The target is a deoxyribodipyrimidine photo-lyase from Methylococcaceae, or possibly one domain of it, with this sequence: MSKPRYRTSLFIFRRDLRLADNTALNAALQSTQRVLACFVFDPRQIEAHPYRSQPALQFMLESLNDLQTQCLAHGGRLYLFGERPEAVVEHLHRQQSIEAVFVNRDYTPFSRQRDRELELCCEKLGIGFHSHATCC

We start from a 70-residue minibinder: QESIEYYFFRDNHFKVLIYILDSIIKSTKSSSIKKKAKELKKEIEKKLKTPSGNYEKDFKSYFKQVMELL

A model of the two together, with the target as the first chain:
Amino acid sequence: MSKPRYRTSLFIFRRDLRLADNTALNAALQSTQRVLACFVFDPRQIEAHPYRSQPALQFMLESLNDLQTQCLAHGGRLYLFGERPEAVVEHLHRQQSIEAVFVNRDYTPFSRQRDRELELCCEKLGIGFHSHATCC
Amino acid sequence: QESIEYYFFRDNHFKVLIYILDSIIKSTKSSSIKKKAKELKKEIEKKLKTPSGNYEKDFKSYFKQVMELL
């Protein structure tokens, strides 16, 4: 790859809270000069699930903390957002000139609706949307 | 550094902690944890309204305090 396709892109972690063997993250890094890595706490999902077990929440937060440490070790960082994914993308497109969004495909019904909305947002903004299949 | 983008990132990081604290407040059966979570939420909300210091350092401290409630 003699030069990257994108100057800046966004990679969104979902249930793939790891750097190793991360298909979409690798694709983003291989095609982009500067990758913004993030995790999005979607208010709609939080409100739709008004009760979460304390051990599950603890595990998620421990995973995010470990992931941040790994990102820092590689010269990056993990960004956290408390907004809808399409709102994050719209803001970063306007203010950071992101050119693409990368995700690992998630097959739950909620995730399919979310990804469709995000893809439509990217299409309207003229930025790439890359959804990568992963091994289960 | 203190651009509009800086405050966008800061506000989002603090909002995430508030969402997590709201989840703890709603789900916990411990009145002590509920009280601590409510107090921490108020502190973070105050930081949102009156920015001061280094938000990354504050976030790290608040995140640790949230973890201690679990």
């Amino acid at each position: 790859m003699s030069k990257p396709r994108y100057r800046t892109s966004l990679f969104i972690f979902r249930r793939d809270l790891r750097l190793a063997d991360n298909t979409a993250l690798n694709a983003a890094l291989q095609s982009t000069q500067r990758v913004l890595a993030c995790f999005v706490f979607d208010p709609r999902q939080i409100e739709a699930h008004p009760y979460r077990s304390q051990p599950a929440l603890q595990f998620m937060l421990e995973s995010l903390n470990d992931l941040q440490t790994q990102c820092l070790a590689h010269g990056g960082r993990l960004y956290l957002f408390g907004e809808r994914p399409e709102a994050v993308v719209e803001h970063l497109h306007r203010q950071q000139s992101i050119e693409a969004v990368f995700v690992n495909r998630d097959y739950t019904p909620f995730s399919r609706q979310r990804d469709r909305e995000l893809e439509l947002c990217c299409e309207k903004l003229g930025i790439g949307f890359h959804s990568h299949a992963t091994c289960c | 550094q203190e651009s509009i983008e800086y405050y966008f990132f800061r506000d989002n990081h603090f909002k995430v902690l508030i969402y997590i604290l709201d989840s703890i407040i709603k789900s916990t059966k411990s009145s002590s944890i509920k009280k601590k979570a409510k107090e921490l939420k108020k502190e973070i909300e105050k930081k949102l309204k009156t920015p001061s210091g280094n938000y990354e350092k504050d976030f790290k401290s608040y995140f640790k305090q949230v973890m201690e409630l679990l």

Let's walk across the site. A target strand presents Tyr79, Leu80 and Phe81, with Arg77 at one end and Gly82 and Glu83 at the other. To one side lies a helix bearing His91, Leu92, Gln95 and Gln96; to the other, a hydrophobic patch around Phe41, Leu57 and Leu61. The binder lays its first helix across all three areas, while its third helix runs from the target's Arg77 toward Leu61.

Nobody has measured binding here, so every structure and outcome is a computer prediction. Each trial makes replacements in the best binder so far, which we call the reference.

## Trial 1: Positions 9, 15 and 55

We begin with Phe9→Tyr, Lys15→His and Tyr55→Glu. Phe9 rests against the target's Tyr79, Phe81 and Leu92, Lys15 forms a salt bridge with its Glu83, and Tyr55 grazes its Arg77. In the presence of these replacements, predicted binding is greatly diminished. No reliable pose emerges. Losing the salt bridge or burying a hydroxyl could be costly, but we cannot separate the effects.

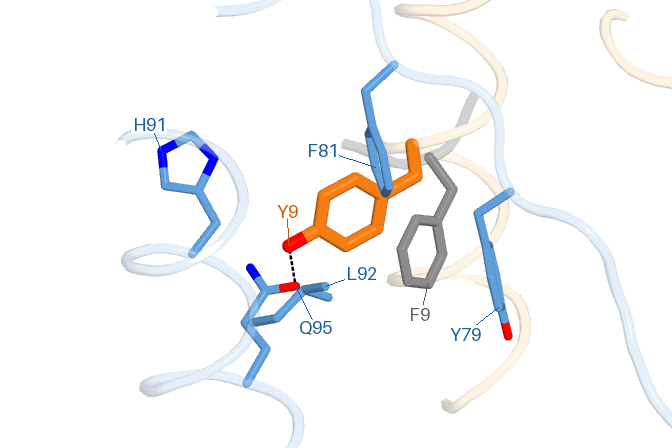
Phe9→Tyr near target Tyr79, Phe81 and Leu92, with the old side chain gray, the new one orange and target residues blue. Only one of the repeated predictions is pictured each time, with dashes for its possible hydrogen bonds; the text goes by what most predictions agree on, which may be fewer bonds.

## Trial 2: Position 63

Phe63→His changes a third-helix ring that lies against the target's Leu61 and Asn65. With histidine, the binder is predicted to bind less tightly. Its placement becomes uncertain; a smaller, more polar ring is probably a poorer partner for leucine.

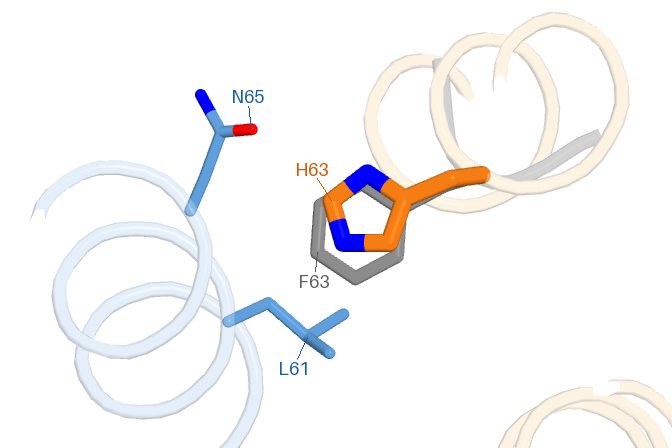
Phe63→His beside target Leu61 and Asn65.

## Trial 3: Position 56

Glu56→Ser replaces the third-helix acid that pairs with the target's Arg77. Incorporating serine is expected to reduce affinity sharply. We have no trustworthy complex to inspect, but serine is short and neutral, so the missing salt bridge is a reasonable suspect.

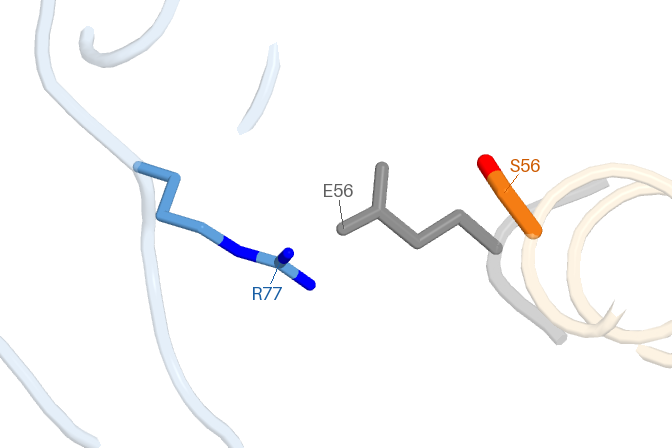
Glu56→Ser beside target Arg77.

## Trial 4: Positions 26, 27 and 63

Now we combine Lys26→Glu, Ser27→Thr and Phe63→Met. Lys26 has no lasting partner, Ser27 touches the target's Tyr51, and Phe63 meets its Leu61 and Asn65. This set, compared with the reference, is predicted to reduce affinity. Neither Glu26 nor Thr27 holds a steady contact, and Met63 keeps target Leu61 but misses Asn65. Thinner packing may explain the decline, though no single replacement can be blamed.

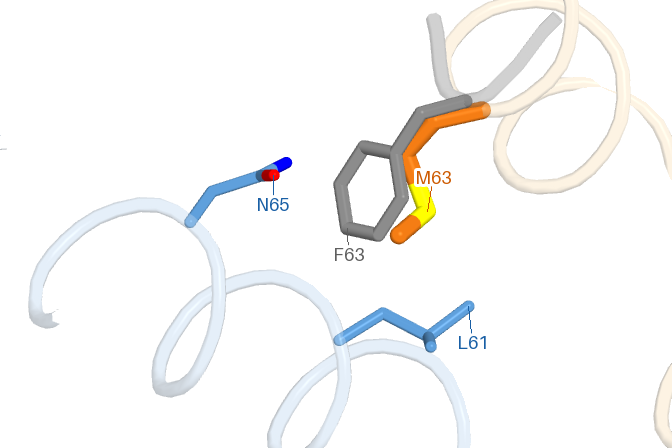
Phe63→Met with target Leu61 and Asn65.

## Trial 5: Position 56

Glu56→Tyr puts an aromatic ring in place of the salt-bridge partner of target Arg77. The computed outcome is a large loss of binding, with no dependable pose. A small neutral residue and a large one have now fared alike, which suggests that the negative charge matters.

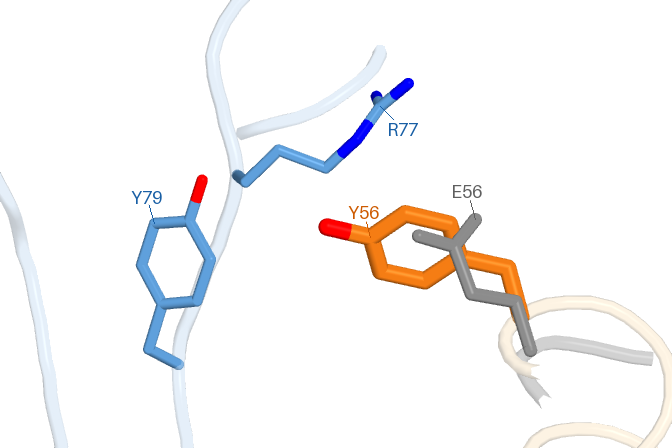
Glu56→Tyr near target Arg77 and Tyr79.

## Trial 6: Position 5

Glu5→Met takes us to the start of the first helix, where glutamate hydrogen-bonds to the target's His91 and leans on its Gln95 and Gln96. In the presence of methionine, modelled binding appears enhanced, and this design becomes the reference. The hydrogen bond goes, while both glutamine contacts remain. Perhaps an uncharged chain is cheaper to tuck against this helix than a carboxylate, which must shed water.

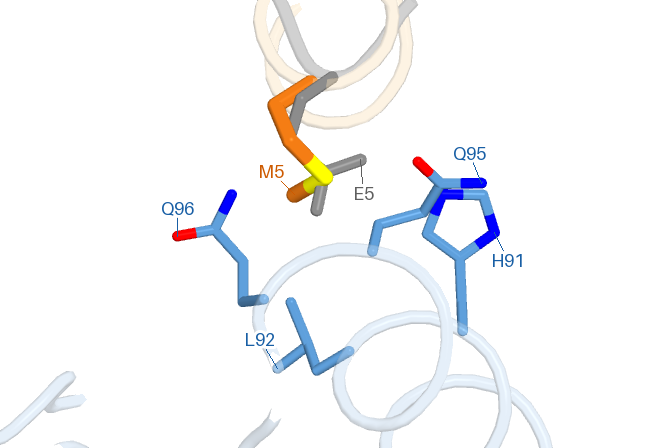
Glu5→Met among target His91, Leu92, Gln95 and Gln96.

## Trial 7: Positions 9, 59 and 70

Next come Phe9→Tyr, Phe59→Asn and Leu70→Trp. Phe9 touches the target's Tyr79 and Phe81, Phe59 its Leu80, and the terminal Leu70 its Gln54, Leu57 and Gln58. With these three, the binder is expected to bind far less tightly.

Tyr9 gains a hydrogen bond to the backbone of target Leu78, and Trp70 gains one to target Gln58. But Asn59 has no stable contact, and the binder's His13 and Tyr19 lose their bonds to the target backbone. The new bonds apparently cannot repay a disturbed fit along the strand.

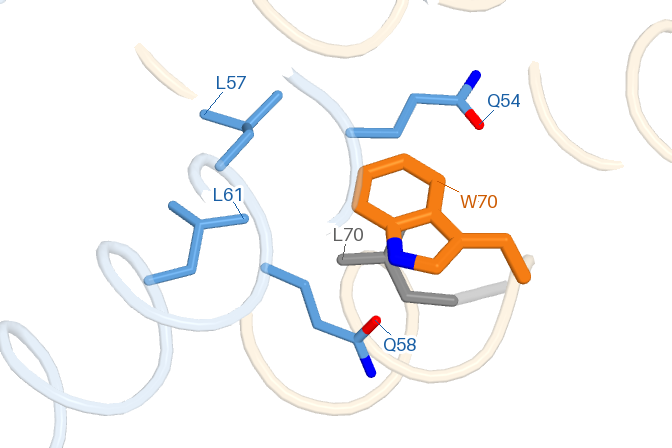
Leu70→Trp near target Gln54, Leu57 and Gln58.

## Trial 8: Positions 8, 9 and 20

Phe8→Tyr, Phe9→Val and Ile20→Phe all lie in the first helix. Phe8 meets the target's Phe81, His91 and Leu92; Phe9 its Tyr79 and Phe81; and Ile20 its Phe41, Leu57 and Leu61. The trio, compared with the reference, is predicted to enhance affinity, so we carry all three forward.

Tyr8 hydrogen-bonds to target Glu83, Val9 keeps only target Tyr79, and Phe20 adds target Met60. Elsewhere, the binder's Tyr55 now bonds to target Arg77. Better polar pairing and fuller packing may both help, but the credit belongs to the set.

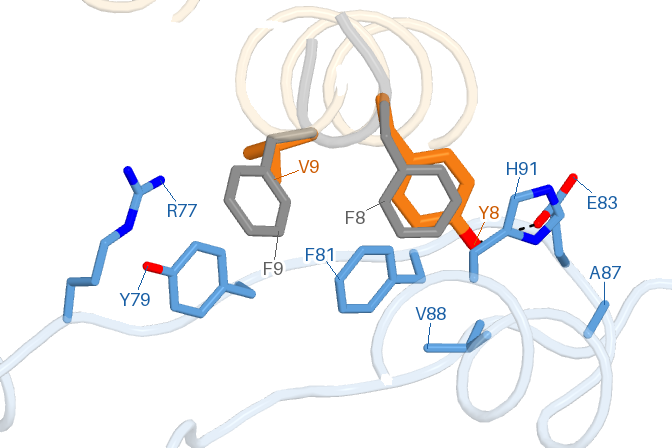
Phe8→Tyr and Phe9→Val with target Tyr79, Phe81, Glu83 and His91.

## Trial 9: Position 67

Met67→Lys alters a third-helix contact with the target's Leu61 and Glu62. The predicted outcome is no real change in binding, so methionine stays. Lysine still touches that leucine, probably through its hydrocarbon stem, but forms no salt bridge with the neighbouring glutamate.

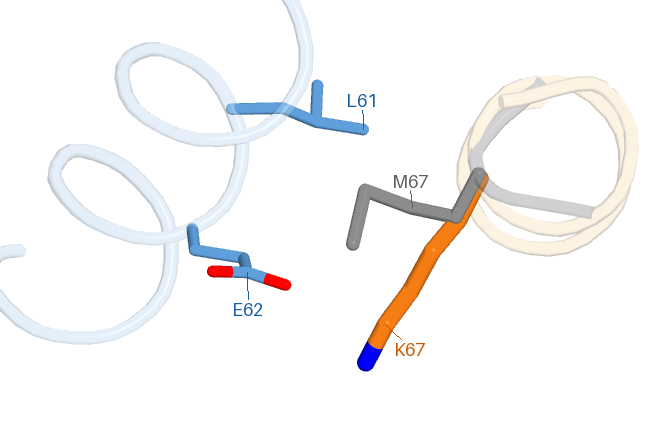
Met67→Lys beside target Leu61 and Glu62.

## Trial 10: Position 12

Asn12→Phe replaces an amide that sits against target Phe81 and hydrogen-bonds to the backbone of target Gly82. Incorporating phenylalanine is predicted to reduce affinity severely. The binder cannot be placed with confidence. The ring cannot make that hydrogen bond, and it may be too bulky so close to the target's main chain.

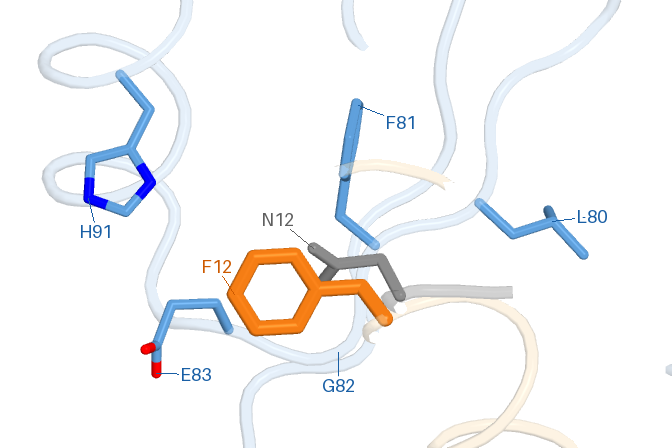
Asn12→Phe near target Phe81, Gly82 and Glu83.

## Trial 11: Position 19

Tyr19→Asn shrinks a residue that, in the current reference, rests on the target's Phe41 and Ile46. In the presence of asparagine, computed binding appears enhanced, and we have a new reference.

Asn19 keeps both contacts, adds target Pro43, and hydrogen-bonds to the target backbone at Phe41 and Gly82. Next door, the binder's Phe20 now reaches target Phe39 and Leu64. An amide can both donate and accept hydrogen bonds, and this short one seems well sized to bridge two stretches of main chain.

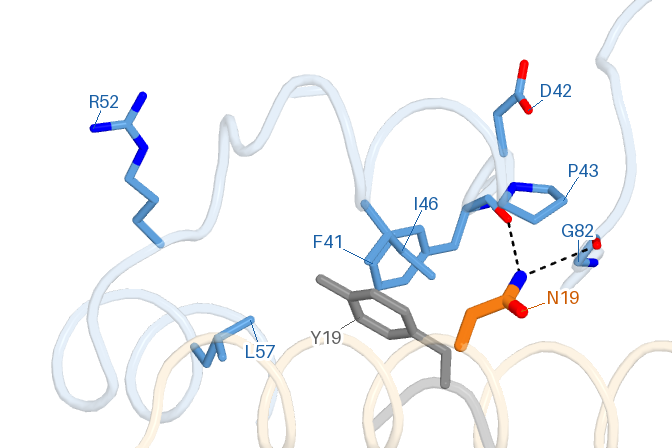
Tyr19→Asn among target Phe41, Pro43, Ile46 and Gly82.

## Trial 12: Position 27

Ser27→Thr now comes alone, at the end of the first helix, where serine touches target Arg52. With threonine, the binder is predicted to bind about as tightly, and we keep serine. Thr27 only brushes the target's Tyr51, Arg52, Gln54 and Leu57, suggesting that this edge contact contributes little.

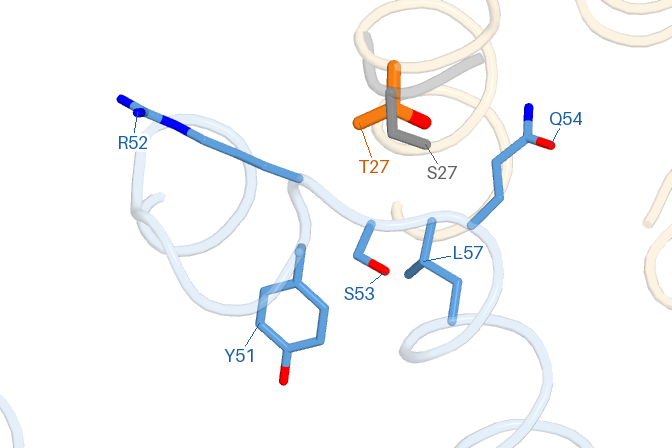
Ser27→Thr near target Tyr51, Arg52, Gln54 and Leu57.

## Trial 13: Positions 55, 60 and 67

In the third helix we make Tyr55→Trp, Lys60→Gln and Met67→Lys. Tyr55 hydrogen-bonds to target Arg77, Lys60 has no regular partner, and Met67 touches target Leu61, Glu62 and Asn65. Incorporating all three is expected to leave affinity about the same, and the reference stands.

Trp55 and Lys67 merely skim the target, and Gln60 stays unengaged. Gains elsewhere may compensate, including hydrogen bonds from the binder's His13 to target Arg77 and from its Leu70 backbone to target Gln54.

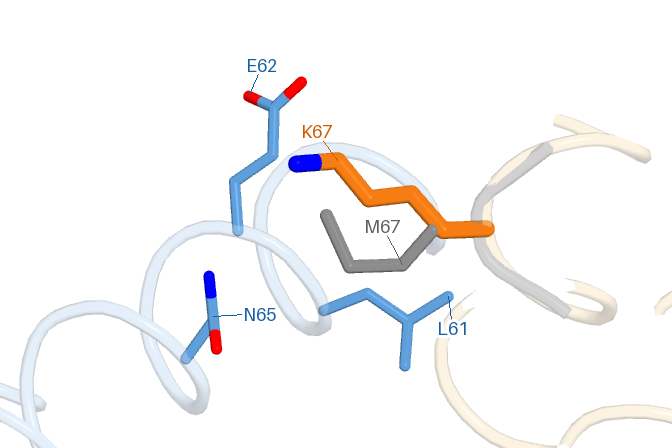
Met67→Lys with target Leu61, Glu62 and Asn65.

## Trial 14: Positions 12, 27 and 63

Here we have Asn12→Gln, Ser27→Thr and Phe63→Met. Asn12 engages the target's Phe81, Gly82 and Glu83, Ser27 its Arg52, and Phe63 its Leu61 and Asn65. This combination, compared with the reference, is predicted to reduce affinity.

Gln12 keeps the backbone bond and adds a hydrogen bond to target Glu83, but the binder's Lys15 loses its salt bridge to that residue. Met63 again misses target Asn65. Since the lightly touching Thr27 is neutral alone, the other two replacements are likelier causes.

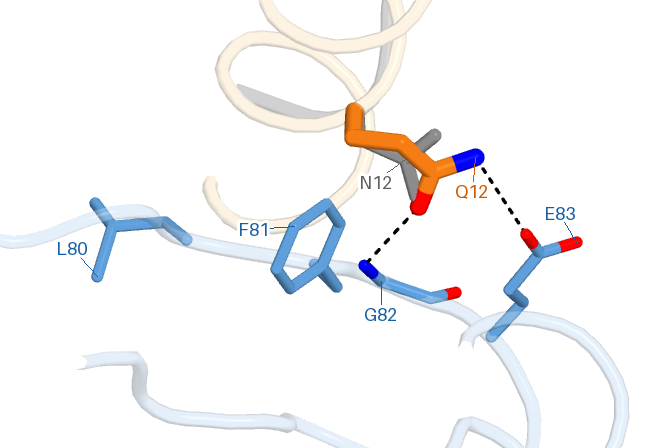
Asn12→Gln beside target Phe81, Gly82 and Glu83.

## Trial 15: Position 23

Ser23→Ile enlarges a first-helix residue that touches target Leu57. The modelled outcome is a loss of binding. Isoleucine adds the target's Phe41 and Ile46, yet the binder's Phe20, Lys26 and Val66 each lose a contact. The branched side chain may act as a wedge, gaining its own contacts at the expense of others.

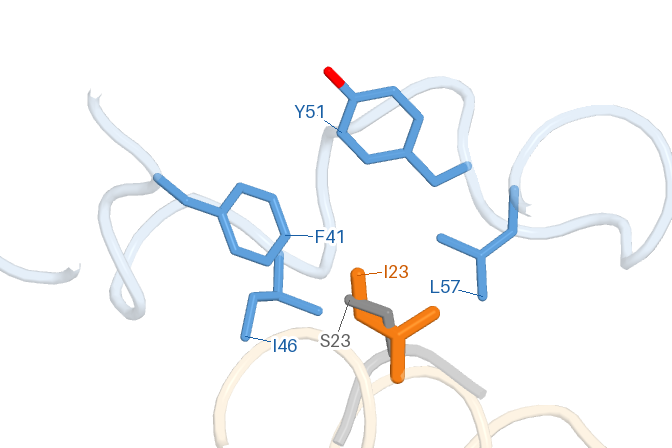
Ser23→Ile among target Phe41, Ile46 and Leu57.

## Trial 16: Positions 12, 13 and 66

Consider Asn12→Leu, His13→Ile and Val66→Trp. Asn12 and His13 hydrogen-bond to the target backbone at Gly82 and Leu80 respectively, while Val66 meets target Leu61. In the presence of these replacements, predicted binding is heavily diminished. No convincing pose remains. Neither aliphatic side chain can supply those bonds, a plausible cause, although tryptophan's bulk could also interfere.

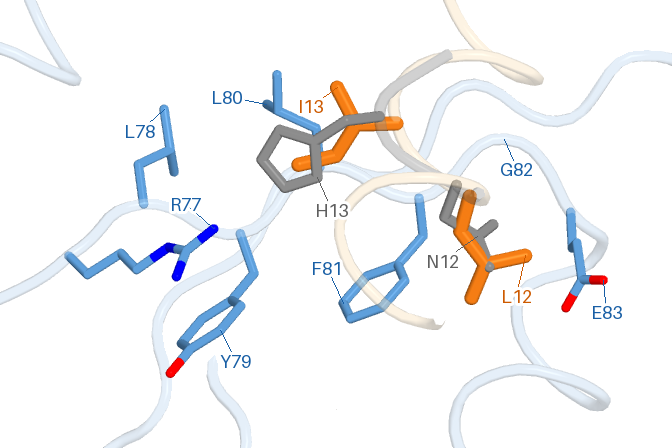
Asn12→Leu and His13→Ile, laid onto the reference's pose, along target Arg77 through Glu83.

## Trial 17: Position 60

Lys60→Gln, by itself, changes a residue with no persistent target contact. With glutamine, the binder is expected to bind about as tightly, so lysine stays. Gln60 hydrogen-bonds to the target's Gln68, while the binder's Lys26 slips off target Ile46. A bond at the rim probably earns little because water competes for it.

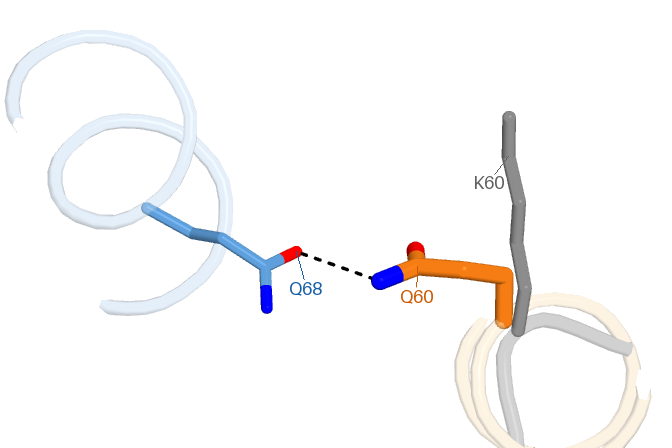
Lys60→Gln beside target Gln68.

## Trial 18: Positions 8, 16 and 63

Tyr8→Phe, Val16→Gly and Phe63→Leu each trim a side chain. Tyr8 bonds to the target's Glu83, Val16 sits on its Leu80 and Phe81, and Phe63 covers its Leu61 and Asn65. Incorporating the three is predicted to reduce affinity greatly. The complex is too uncertain to read. Glycine removes packing and tends to destabilize helices, but the lost hydroxyl and ring may matter too.

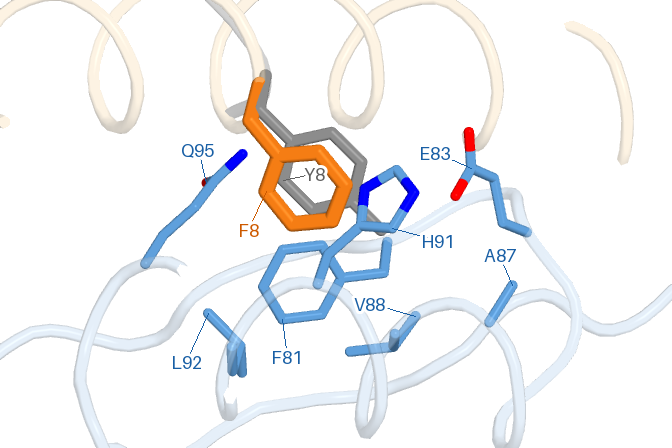
Tyr8→Phe near target Phe81, Glu83 and His91.

## Trial 19: Position 20

Phe20→Ala removes a ring nestled among the target's Phe39, Phe41, Leu57, Met60, Leu61 and Leu64. Alanine, compared with the reference, is predicted to roughly preserve affinity, and phenylalanine stays. Ala20 hardly reaches the patch, while the binder's Lys15 and Val16 pick up target Gly82 and Phe41 respectively. The contacts do not really explain why so much packing can go.

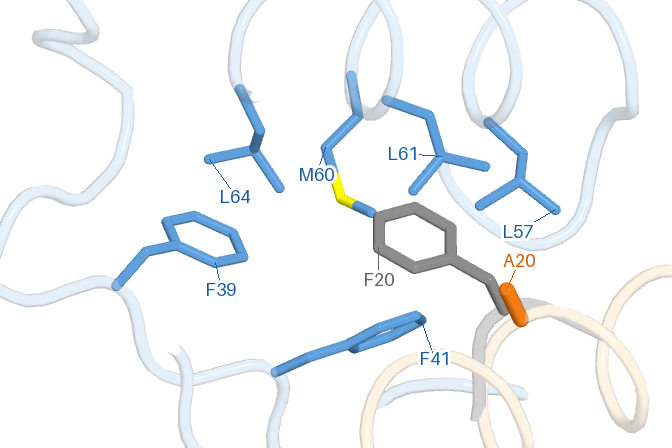
Phe20→Ala among target Phe39, Phe41, Leu57, Met60, Leu61 and Leu64.

## The resulting design

The best design comes from trial 11 and carries Glu5→Met, Phe8→Tyr, Phe9→Val, Tyr19→Asn and Ile20→Phe. Its interface is confidently modelled, and it is predicted to bind far better than the start.

Here is its sequence: QESIMYYYVRDNHFKVLINFLDSIIKSTKSSSIKKKAKELKKEIEKKLKTPSGNYEKDFKSYFKQVMELL

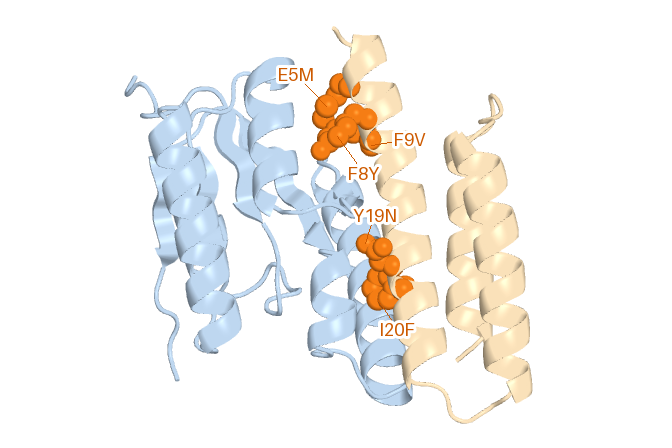
The whole final complex, with the target pale blue, the binder pale orange and side chains that differ from the start as orange spheres.

So what does this target want? At the centre, the predictions favor polar side chains that reach its backbone: the binder's Asn12 and Asn19, and probably His13, which is never changed alone. They favor an acid at binder position 56, which faces target Arg77 in the starting design, although that salt bridge is not among the final contacts. The binder's Tyr8 and Lys15 supply partners for target Glu83.

Around these, the predictions favor nonpolar packing, with methionine at binder position 5 and phenylalanine at 63. The binder's Val9, Val16 and Phe59 cover the target strand, though their individual worth is untested. Position 23 seems best kept small, while 20, 27, 60 and 67 tolerate the alternatives tried singly.

The predictions argue against hydrophobic bulk at binder positions 12 and 23, a neutral residue at 56, and giving up the phenyl ring at 63. They also favor judging each new contact by what happens to the rest of the interface.